The target was an alpha/beta hydrolase fold-3 domain-containing protein from Leotiomycetes. Its site combined loops near the N-terminus with helices and loops from the later part of the chain.

Target sequence: MDPTLILYTPPPLDPAWLDHEKSANLLTPAPVLTSSSERQQLYASNCRKLNAELLSGRDKHLTEGIKIHDTGIETSPGSSGDPVYIPIRSYKPASPPSGPPEPVISPTIPGDEETGREGEEESDDGVPIVIYYHGGGLYVGDLDSEDLTCHRVCKELQCTVYSVDYRLMPEVTASTSLADAIAAFRAITTNRKASRLILMGSSSGGQLAAQVSQRFKTSRGHMRIHGVLLRGPVTCDATEDGVNLPPKFKECHTSMSEAFHTSLLSNAAVNSQNRTKEPMPLEVEDLTGMPRHWIQVSTNDLYYSDGACYAEALRCKGVDVKLDVVVGWPHTFWLKAPFLERAVKSERDMIEGLRWLLESEVEA

Starting 74-residue minibinder: DEEFEKLFEKLIEKLRKQLEENLDEMFQILESGNRGRFVEKMYEWLGKDFEKLFKPGRWRRFRKELRKILKELR

Predicted structure:
């Protein structure tokens, strides 16, 4: 691992972030919420409020020419044994302007004919597909929490985006959240013809994207994964004194993400952890044949080493990886303070990362 | 060496005392995911001797002790 990536102490926080902390009163103690449902609802409300503020001005262009459609996909049953359906939101460029307007008379209501035609191939030829897994520690977040990122990806790349509303703790376990992420991958990618496929996620959504990409790194009845984009990903469980951390990373994993997990569990009042029964991304030894990765890490993030070590693990197996190191900024700053110039730049860097992942060596 | 071991014991005692007195504040810092704020507190509580932990092996031991203390105080 490049020794310059091993940070015992991060650089100073950027002055723009320090100013934001003051103006947003982030140094004032937050009230303790006693209910996971209340935390989930408050997070969702705050995300929708922030989205509305951005859409009323700076970002109103992001929804123009984008068609949104929500549908349900079947996933593993819950404790009752009944079928469970989770929402998937698609973001597609609107049809080009046509001469005569045509009513939508051919497509059935979602879930009718499409779900009954499992053996048929659907083609989206030449249009890339992005599957998006939101962050939120596997205990908060929904289709709205990172909605504007999905709009930006769809608009800037003229691609189809599918955002996944996987089930959350404490109502389910982290393994169930992963099972939902897998079910969504299968529903979106099975019986589709050649199209470039990217998996994306931030924070715990980055964990899910990484785990799904590892599970499906070879094509077997589903689309081949062309690339993976991870922003501040969770990749390991360092709570057990390097037991869960591969030996070669014991001394270079320095950002203390285990302390964040301890705090998270205390505040969430849950008995489960972000750790799945399946291996965490960094615990998988055989990363040979993984697709290209673009990974963004922040030096002042408790998950800094998670992303940095995962990038190294991939490179050690011959995977082509670009690591974007954001100096002086905290965990998921672009979601928390989207108006700051560095957050705007971070969104542009993510789009350029997607362009790099979509490049074809033979098309030029 | 024996000199570092004495210092390490001193640093851990200081850390425990400060965490016992400031646990809620530390959990808010940790929940923010802001490593910079965490490190600022370490300098405030432990002083410059905190930097003597910035070596392989020493840092891992410090993380072990911090985890133990946080679990005990939880």
């Amino acid at each position: 691992m490049d020794p310059t990536l091993i940070l015992y102490t991060p650089p100073p926080l950027d002055p723009a972030w320090l100013d934001h902390e003051k103006s947003a009163n982030l140094l004032t103690p937050a009230p303790v919420l006693t209910s996971s449902s209340e935390r989930q609802q408050l997070y969702a409300s705050n995300c929708r409020k922030l989205n509305a503020e951005l859409l009323s001005g700076r970002d109103k262009h992001l929804t123009e020419g984008i068609k949104i459609h929500d549908t349900g996909i079947e996933t593993s049953p819950g404790s009752s044994g009944d079928p469970v359906y989770i929402p998937i939101r698609s973001y597609k460029p609107a049809s080009p302007p046509s001469g005569p307007p045509e009513p939508v008379i051919s497509p059935t209501i979602p879930g009718d004919e499409e779900t009954g035609r499992e053996g048929e191939e659907e083609s989206d030829d030449g249009v890339p597909i992005v599957i998006y897994y939101h962050g939120g520690g596997l205990y908060v977040g929904d289709l709205d929490s990172e909605d504007l990122t999905c709009h930006r990806v769809c608009k800037e790349l003229q691609c189809t985006v599918y955002s996944v509303d996987y089930r959350l703790m404490p109502e389910v376990t982290a393994s169930t959240s992963l099972a939902d992420a897998i079910a969504a991958f299968r529903a979106i990618t099975t019986n589709r013809k050649a199209s470039r496929l990217i998996l994306m996620g931030s924070s715990s959504g980055g964990q899910l994207a990484a785990q799904v990409s590892q599970r499906f790194k070879t094509s077997r009845g589903h689309m081949r994964i062309h690339g993976v984009l991870l922003r501040g990903p969770v990749t390991c469980d360092a709570t057990e004194d390097g037991v869960n951390l591969p030996p070669k990373f014991k001394e270079c994993h320095t950002s203390m993400s285990e302390a964040f997990h301890t705090s998270l569990l205390s505040n969430a009042a849950v008995n489960s952890q972000n750790r799945t029964k399946e291996p965490m991304p960094l615990e998988v030894e055989d990363l040979t044949g993984m697709p290209r990765h673009w990974i963004q890490v922040s030096t002042n993030d408790l998950y800094y080493s998670d992303g940095a070590c995962y990038a190294e693990a991939l490179r050690c197996k011959g995977v082509d990886v670009k690591l974007d190191v954001v100096v002086g900024w905290p965990h998921t700053f672009w979601l928390k303070a989207p108006f700051l110039e560095r957050a705007v730049k971070s969104e542009r860097d993510m789009i350029e990362g997607l362009r790099w992942l979509l490049e074809s060596e033979v098309e030029a | 060496d024996e000199e570092f071991e004495k210092l390490f014991e001193k640093l851990i005692e200081k850390l425990r005392k400060q965490l016992e007195e400031n646990l809620d504040e530390m959990f808010q810092i940790l929940e923010s995911g802001n490593r910079g704020r965490f490190v600022e507190k370490m300098y405030e509580w432990l002083g410059k001797d905190f930097e003597k932990l910035f070596k392989p092996g020493r840092w891992r031991r410090f993380r072990k002790e911090l985890r133990k203390i946080l679990k005990e105080l939880r």

The structures and binding outcomes described here were computed, not measured. Each mutant was made from the best design so far and compared with it. All substitutions were in the binder.

The first mutant combined K55A and L66K. Loop residue K55 had only grazed target Y8, while L66, in helix 4, rested against target M256. Carrying both, the binder was predicted to bind far worse, and no reliable pose emerged. A charge beside the nonpolar methionine may have been unfavorable, but neither change was tested alone.

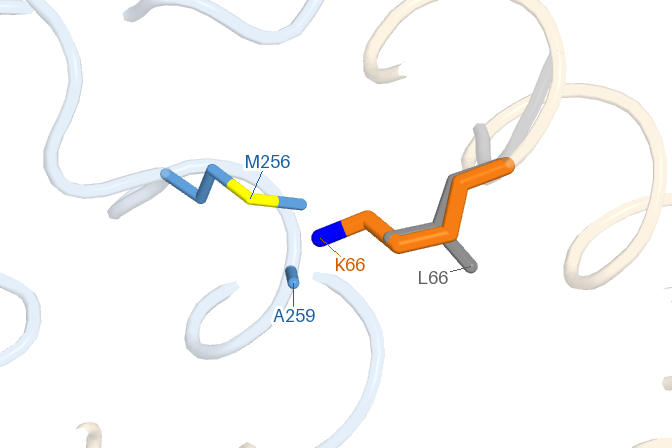
L66K overlaid on the earlier pose near target M256 and A259, with the old side chain gray, the new one orange and target residues blue. Each close-up shows one of several predicted models, with close polar atoms joined by dashes; the discussion ignores those that don't recur across predictions.

R63F and K64D both lay in helix 4. R63 had hydrogen-bonded to target H253, packed against H253 and M256, and formed a salt bridge with E258; K64 had no stable contact. The variant's predicted affinity fell sharply, and its placement was uncertain. Phenylalanine cannot reproduce arginine's polar bonds, and aspartate may have added repulsion near an acidic surface.

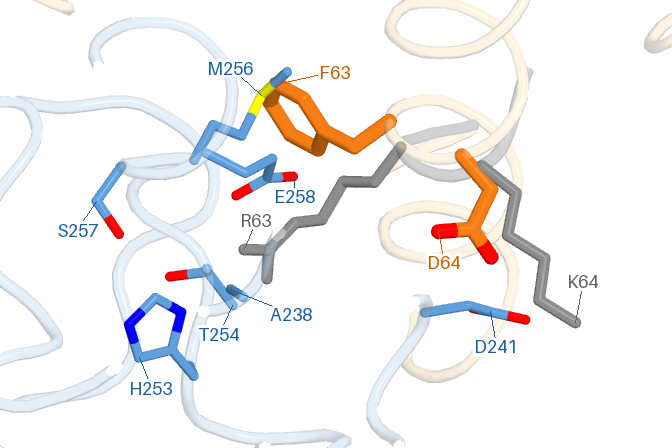
R63F and K64D overlaid on the earlier pose near target D241, H253 and E258.

R63N changed the same arginine, the partner of target H253 and E258, on its own. The modelled effect was reduced binding. N63 kept only the packing against target M256, and binder E31 and L66 also lost packing contacts. Asparagine, short and neutral, probably could not span the arginine's network.

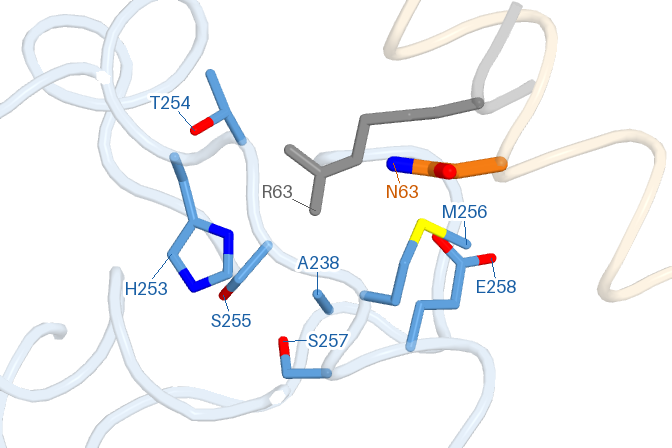
R63N with target H253, M256 and E258.

S32I replaced a serine at the end of helix 1 whose backbone hydrogen-bonded to target K336. Against the best design so far, it was predicted to leave a far poorer binder, with no dependable pose. A backbone bond needs no particular side chain, so the branched isoleucine may instead have crowded or distorted the turn.

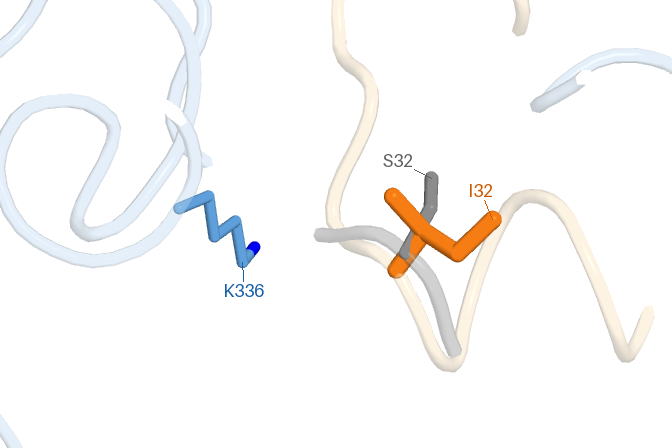
S32I overlaid on the earlier pose beside target K336.

F27G removed a helix 1 ring that packed against target S263, to which the residue's backbone also hydrogen-bonded. With glycine there, the binder was expected to bind far worse and could not be placed reliably. Lost packing and a more flexible helix were both plausible causes.

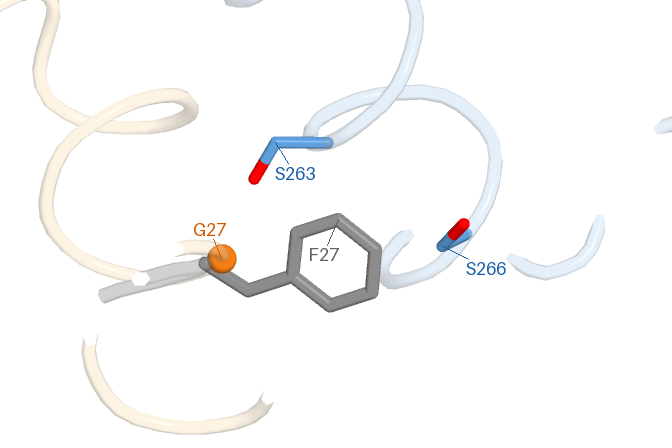
F27G overlaid on the earlier pose near target S263 and S266.

R35Y and G36I altered the start of helix 2. R35 had hydrogen-bonded to the backbone of target L7, Y8 and N300 and packed against P10, S255 and N300 through L302; G36 lightly touched P10 and N300. Predicted affinity decreased greatly, and no clear pose was found. Tyrosine may have fitted the pocket poorly, or isoleucine may have crowded its rim.

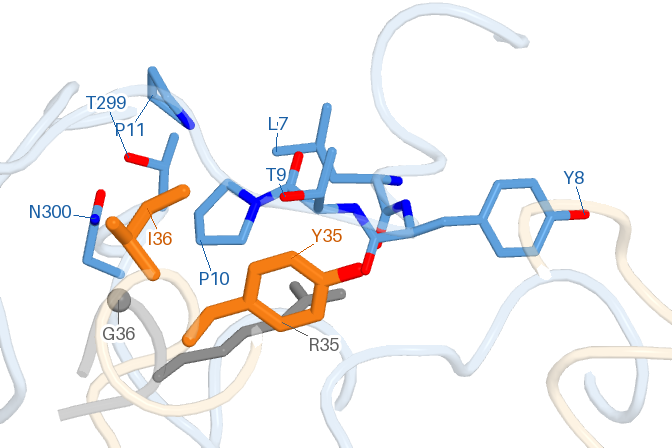
R35Y and G36I overlaid on the earlier pose near target L7, Y8, P10 and N300.

The next mutant paired E31P with L66K. E31, in helix 1, had packed against and hydrogen-bonded to target N267, and L66 contacted target M256. Computed binding was greatly reduced, without a trustworthy pose. Proline tends to disrupt helices, but L66K had already appeared in a much weaker mutant, so the cause remained ambiguous.

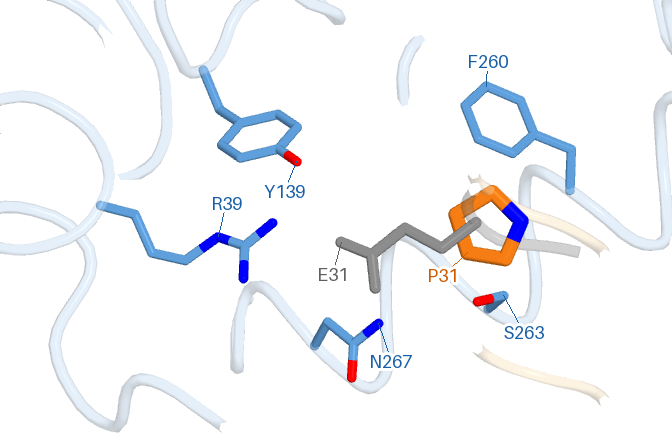
E31P overlaid on the earlier pose near target R39, S263 and N267.

E31V replaced only the glutamate that bonded to target N267. It was predicted to yield a poorer binder than the best design so far. V31 merely brushed target F260 and S263, suggesting that a short nonpolar side chain could not make up for the lost polar contact.

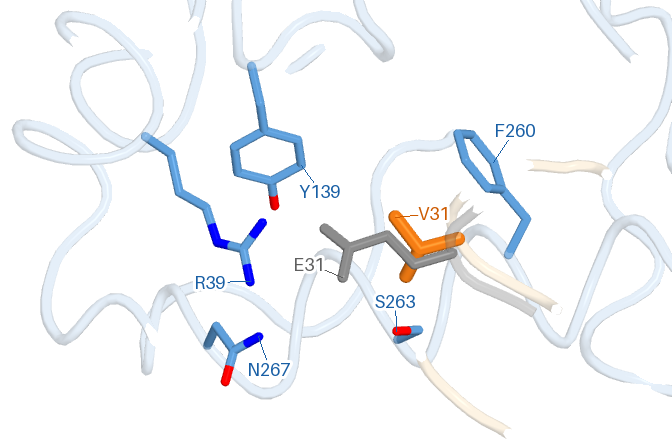
E31V with target F260, S263 and N267.

R35N shortened the side chain lying among target P10, S255 and N300 through L302. Carrying it, the binder was modelled to bind far worse, and its position was unresolved. Asparagine was probably too small to fill this pocket.

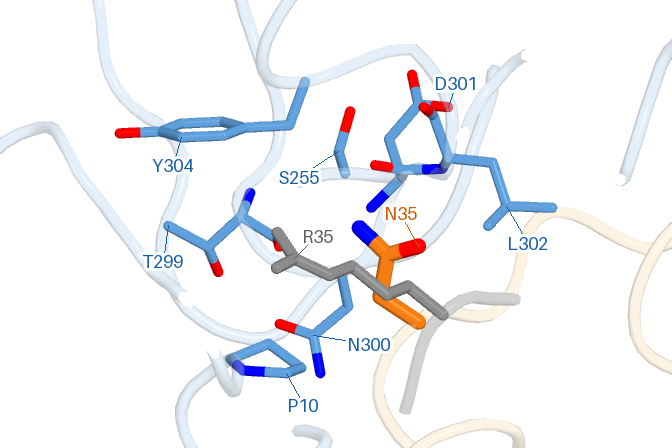
R35N overlaid on the earlier pose near target P10, S255, N300 and L302.

E31Q and R37Y each removed a charge. E31 had bonded to target N267, and R37, in helix 2, formed a salt bridge with target E21. The variant's expected affinity dropped steeply, with no credible pose. Glutamine can still hydrogen-bond, whereas tyrosine cannot form the salt bridge, but either change could have contributed.

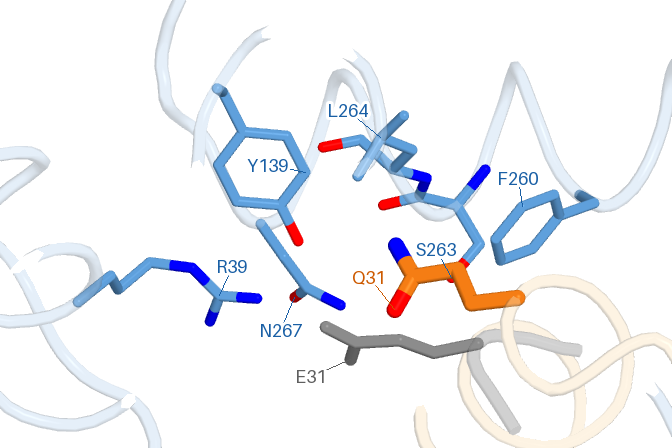
E31Q overlaid on the earlier pose near target R39 and N267.

V39H and F54H introduced two histidines. V39, in helix 2, had packed against target T9 and P10, and loop residue F54 against Y8 and T9. The computed effect was improved binding, and both were carried forward. H39 packed against target P10, while H54 kept the Y8 contact and hydrogen-bonded to T9. Binder R35 exchanged its bond to target Y8 for one to T299, binder F62 reached target M256, and binder K71 paired with target D241. Rings able to both pack and hydrogen-bond may have suited this partly polar loop, although their contributions were not separated.

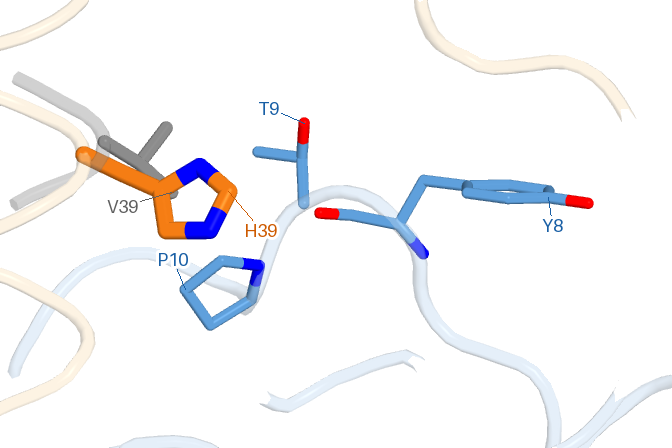
V39H with target Y8, T9 and P10.

R35W was combined with R61E. R35 now bonded to the backbone of target L7, T299 and N300 while occupying its pocket; R61, in helix 4, had no stable contact. Against the best design so far, the pair was predicted to give a better binder, and both were retained. W35 lost the bonds to target L7 and T299, kept the backbone bond to N300, and extended its packing to Y8 and T254. E61 also made no lasting contact. The pocket thus seemed to accept a broad ring in place of arginine, though an indirect contribution from R61E could not be excluded.

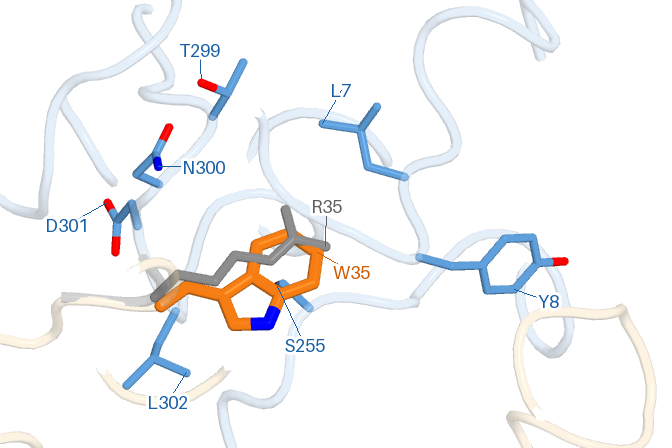
R35W with target L7, Y8, S255, N300 and L302.

F38H and W59R replaced two aromatics. F38, in helix 2, had packed against target M256 and A259. W59, in helix 4, lay against target Y8, T254 and M256 and hydrogen-bonded to the T254 backbone. Carrying both, the binder was predicted to bind far worse and had no well-defined pose. More polar side chains probably covered the methionine poorly, but their separate effects were unknown.

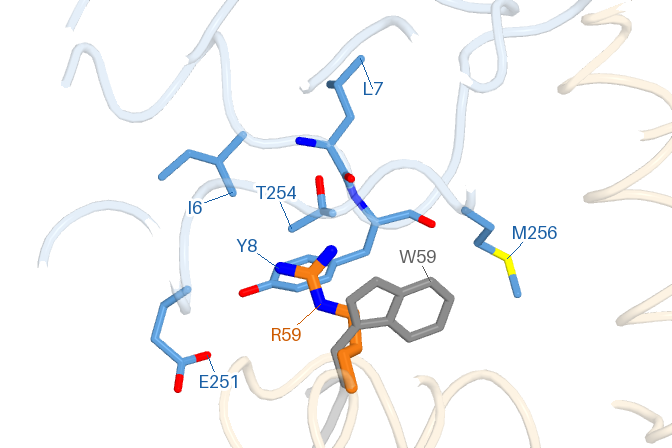
W59R overlaid on the earlier pose near target Y8, T254 and M256.

H39V restored the original valine, alongside R63K. H39 had packed against target T9 and P10 and, in the current model, bonded to the Y8 backbone. R63 bonded to target H253 and S255 and paired with E258. The variant's modelled affinity decreased. V39 touched only target P10. K63 kept the S255 bond and packed against T239 and M256, but lost H253 and E258. A new salt bridge from binder K64 to target D241 apparently did not compensate. Both replacements offered fewer hydrogen-bonding options, so either could have been responsible.

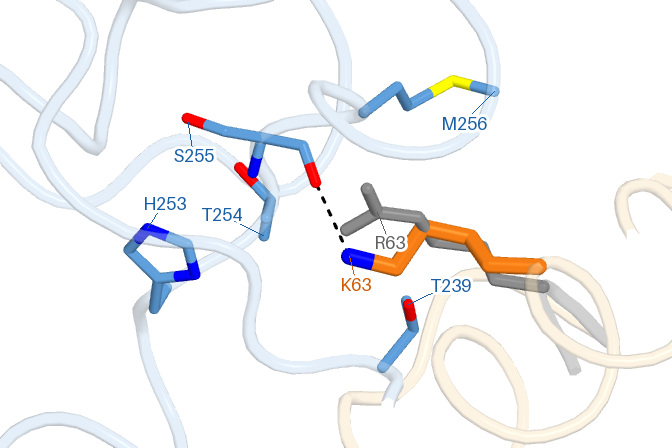
R63K, with the old binder overlaid on the new pose, near target T239, H253, S255 and M256.

G36T added a side chain where glycine had barely reached target P10 and N300. The predicted effect was stronger binding, and the substitution was kept. T36 packed against target L13, a contact that binder N34 and R37 gave up, and hydrogen-bonded to target N300. Its methyl and hydroxyl groups probably matched these two neighbors. Isoleucine, tried here only with R35Y, lacked such a hydroxyl.

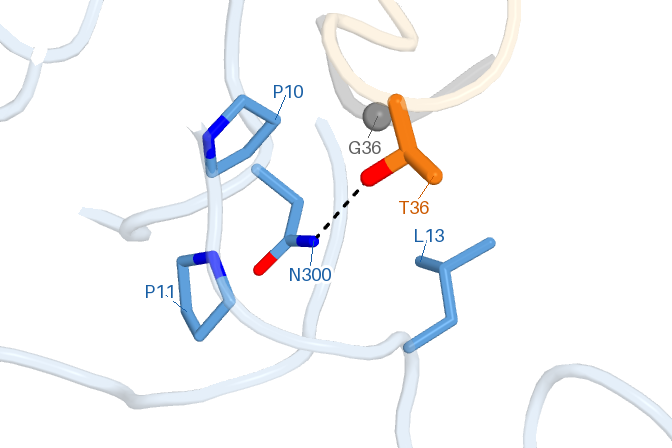
G36T with target P10, P11, L13 and N300.

This last mutant was the best design overall. It carried R35W, G36T, V39H, F54H and R61E, had a confidently modelled interface, and was predicted to bind far better than the starting design.

Final sequence: DEEFEKLFEKLIEKLRKQLEENLDEMFQILESGNWTRFHEKMYEWLGKDFEKLHKPGRWREFRKELRKILKELR

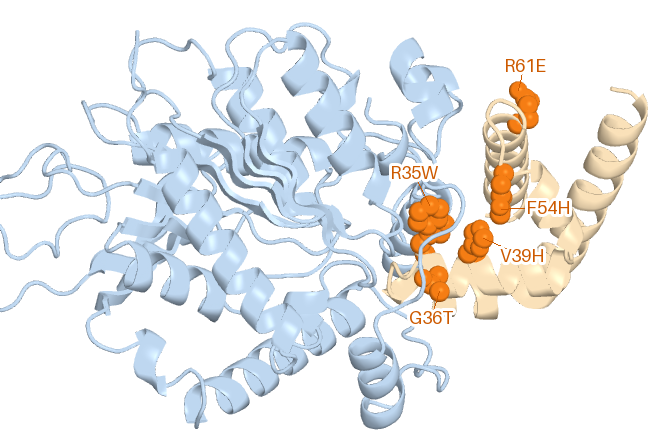
The final complex, with the target pale blue, the binder pale orange and side chains that differ from the start as orange spheres.

The predictions favored a large side chain at binder position 35, in the pocket formed by target L7, Y8, P10, S255, N300 and L302: tryptophan or arginine rather than asparagine. Beside it they favored a small hydrogen-bonding residue, T36, toward target N300. Histidines at binder positions 39 and 54 were favored as a pair along target Y8 to P10. Binder position 63 was best served by arginine, which reached both target H253 and E258, and position 31 by glutamate, which bonded to target N267 initially and paired with target R39 in the final model.

The predictions also supported keeping binder F27 against target S263 and the small S32 near target K336. Evidence for keeping binder F38, W59 and L66 nonpolar around target M256, and binder R37 opposite target E21, came only from double mutants. The changes to avoid were shortening the side chains at 27, 31, 35 or 63, adding branched bulk at 32 and, less certainly, placing charges against target M256.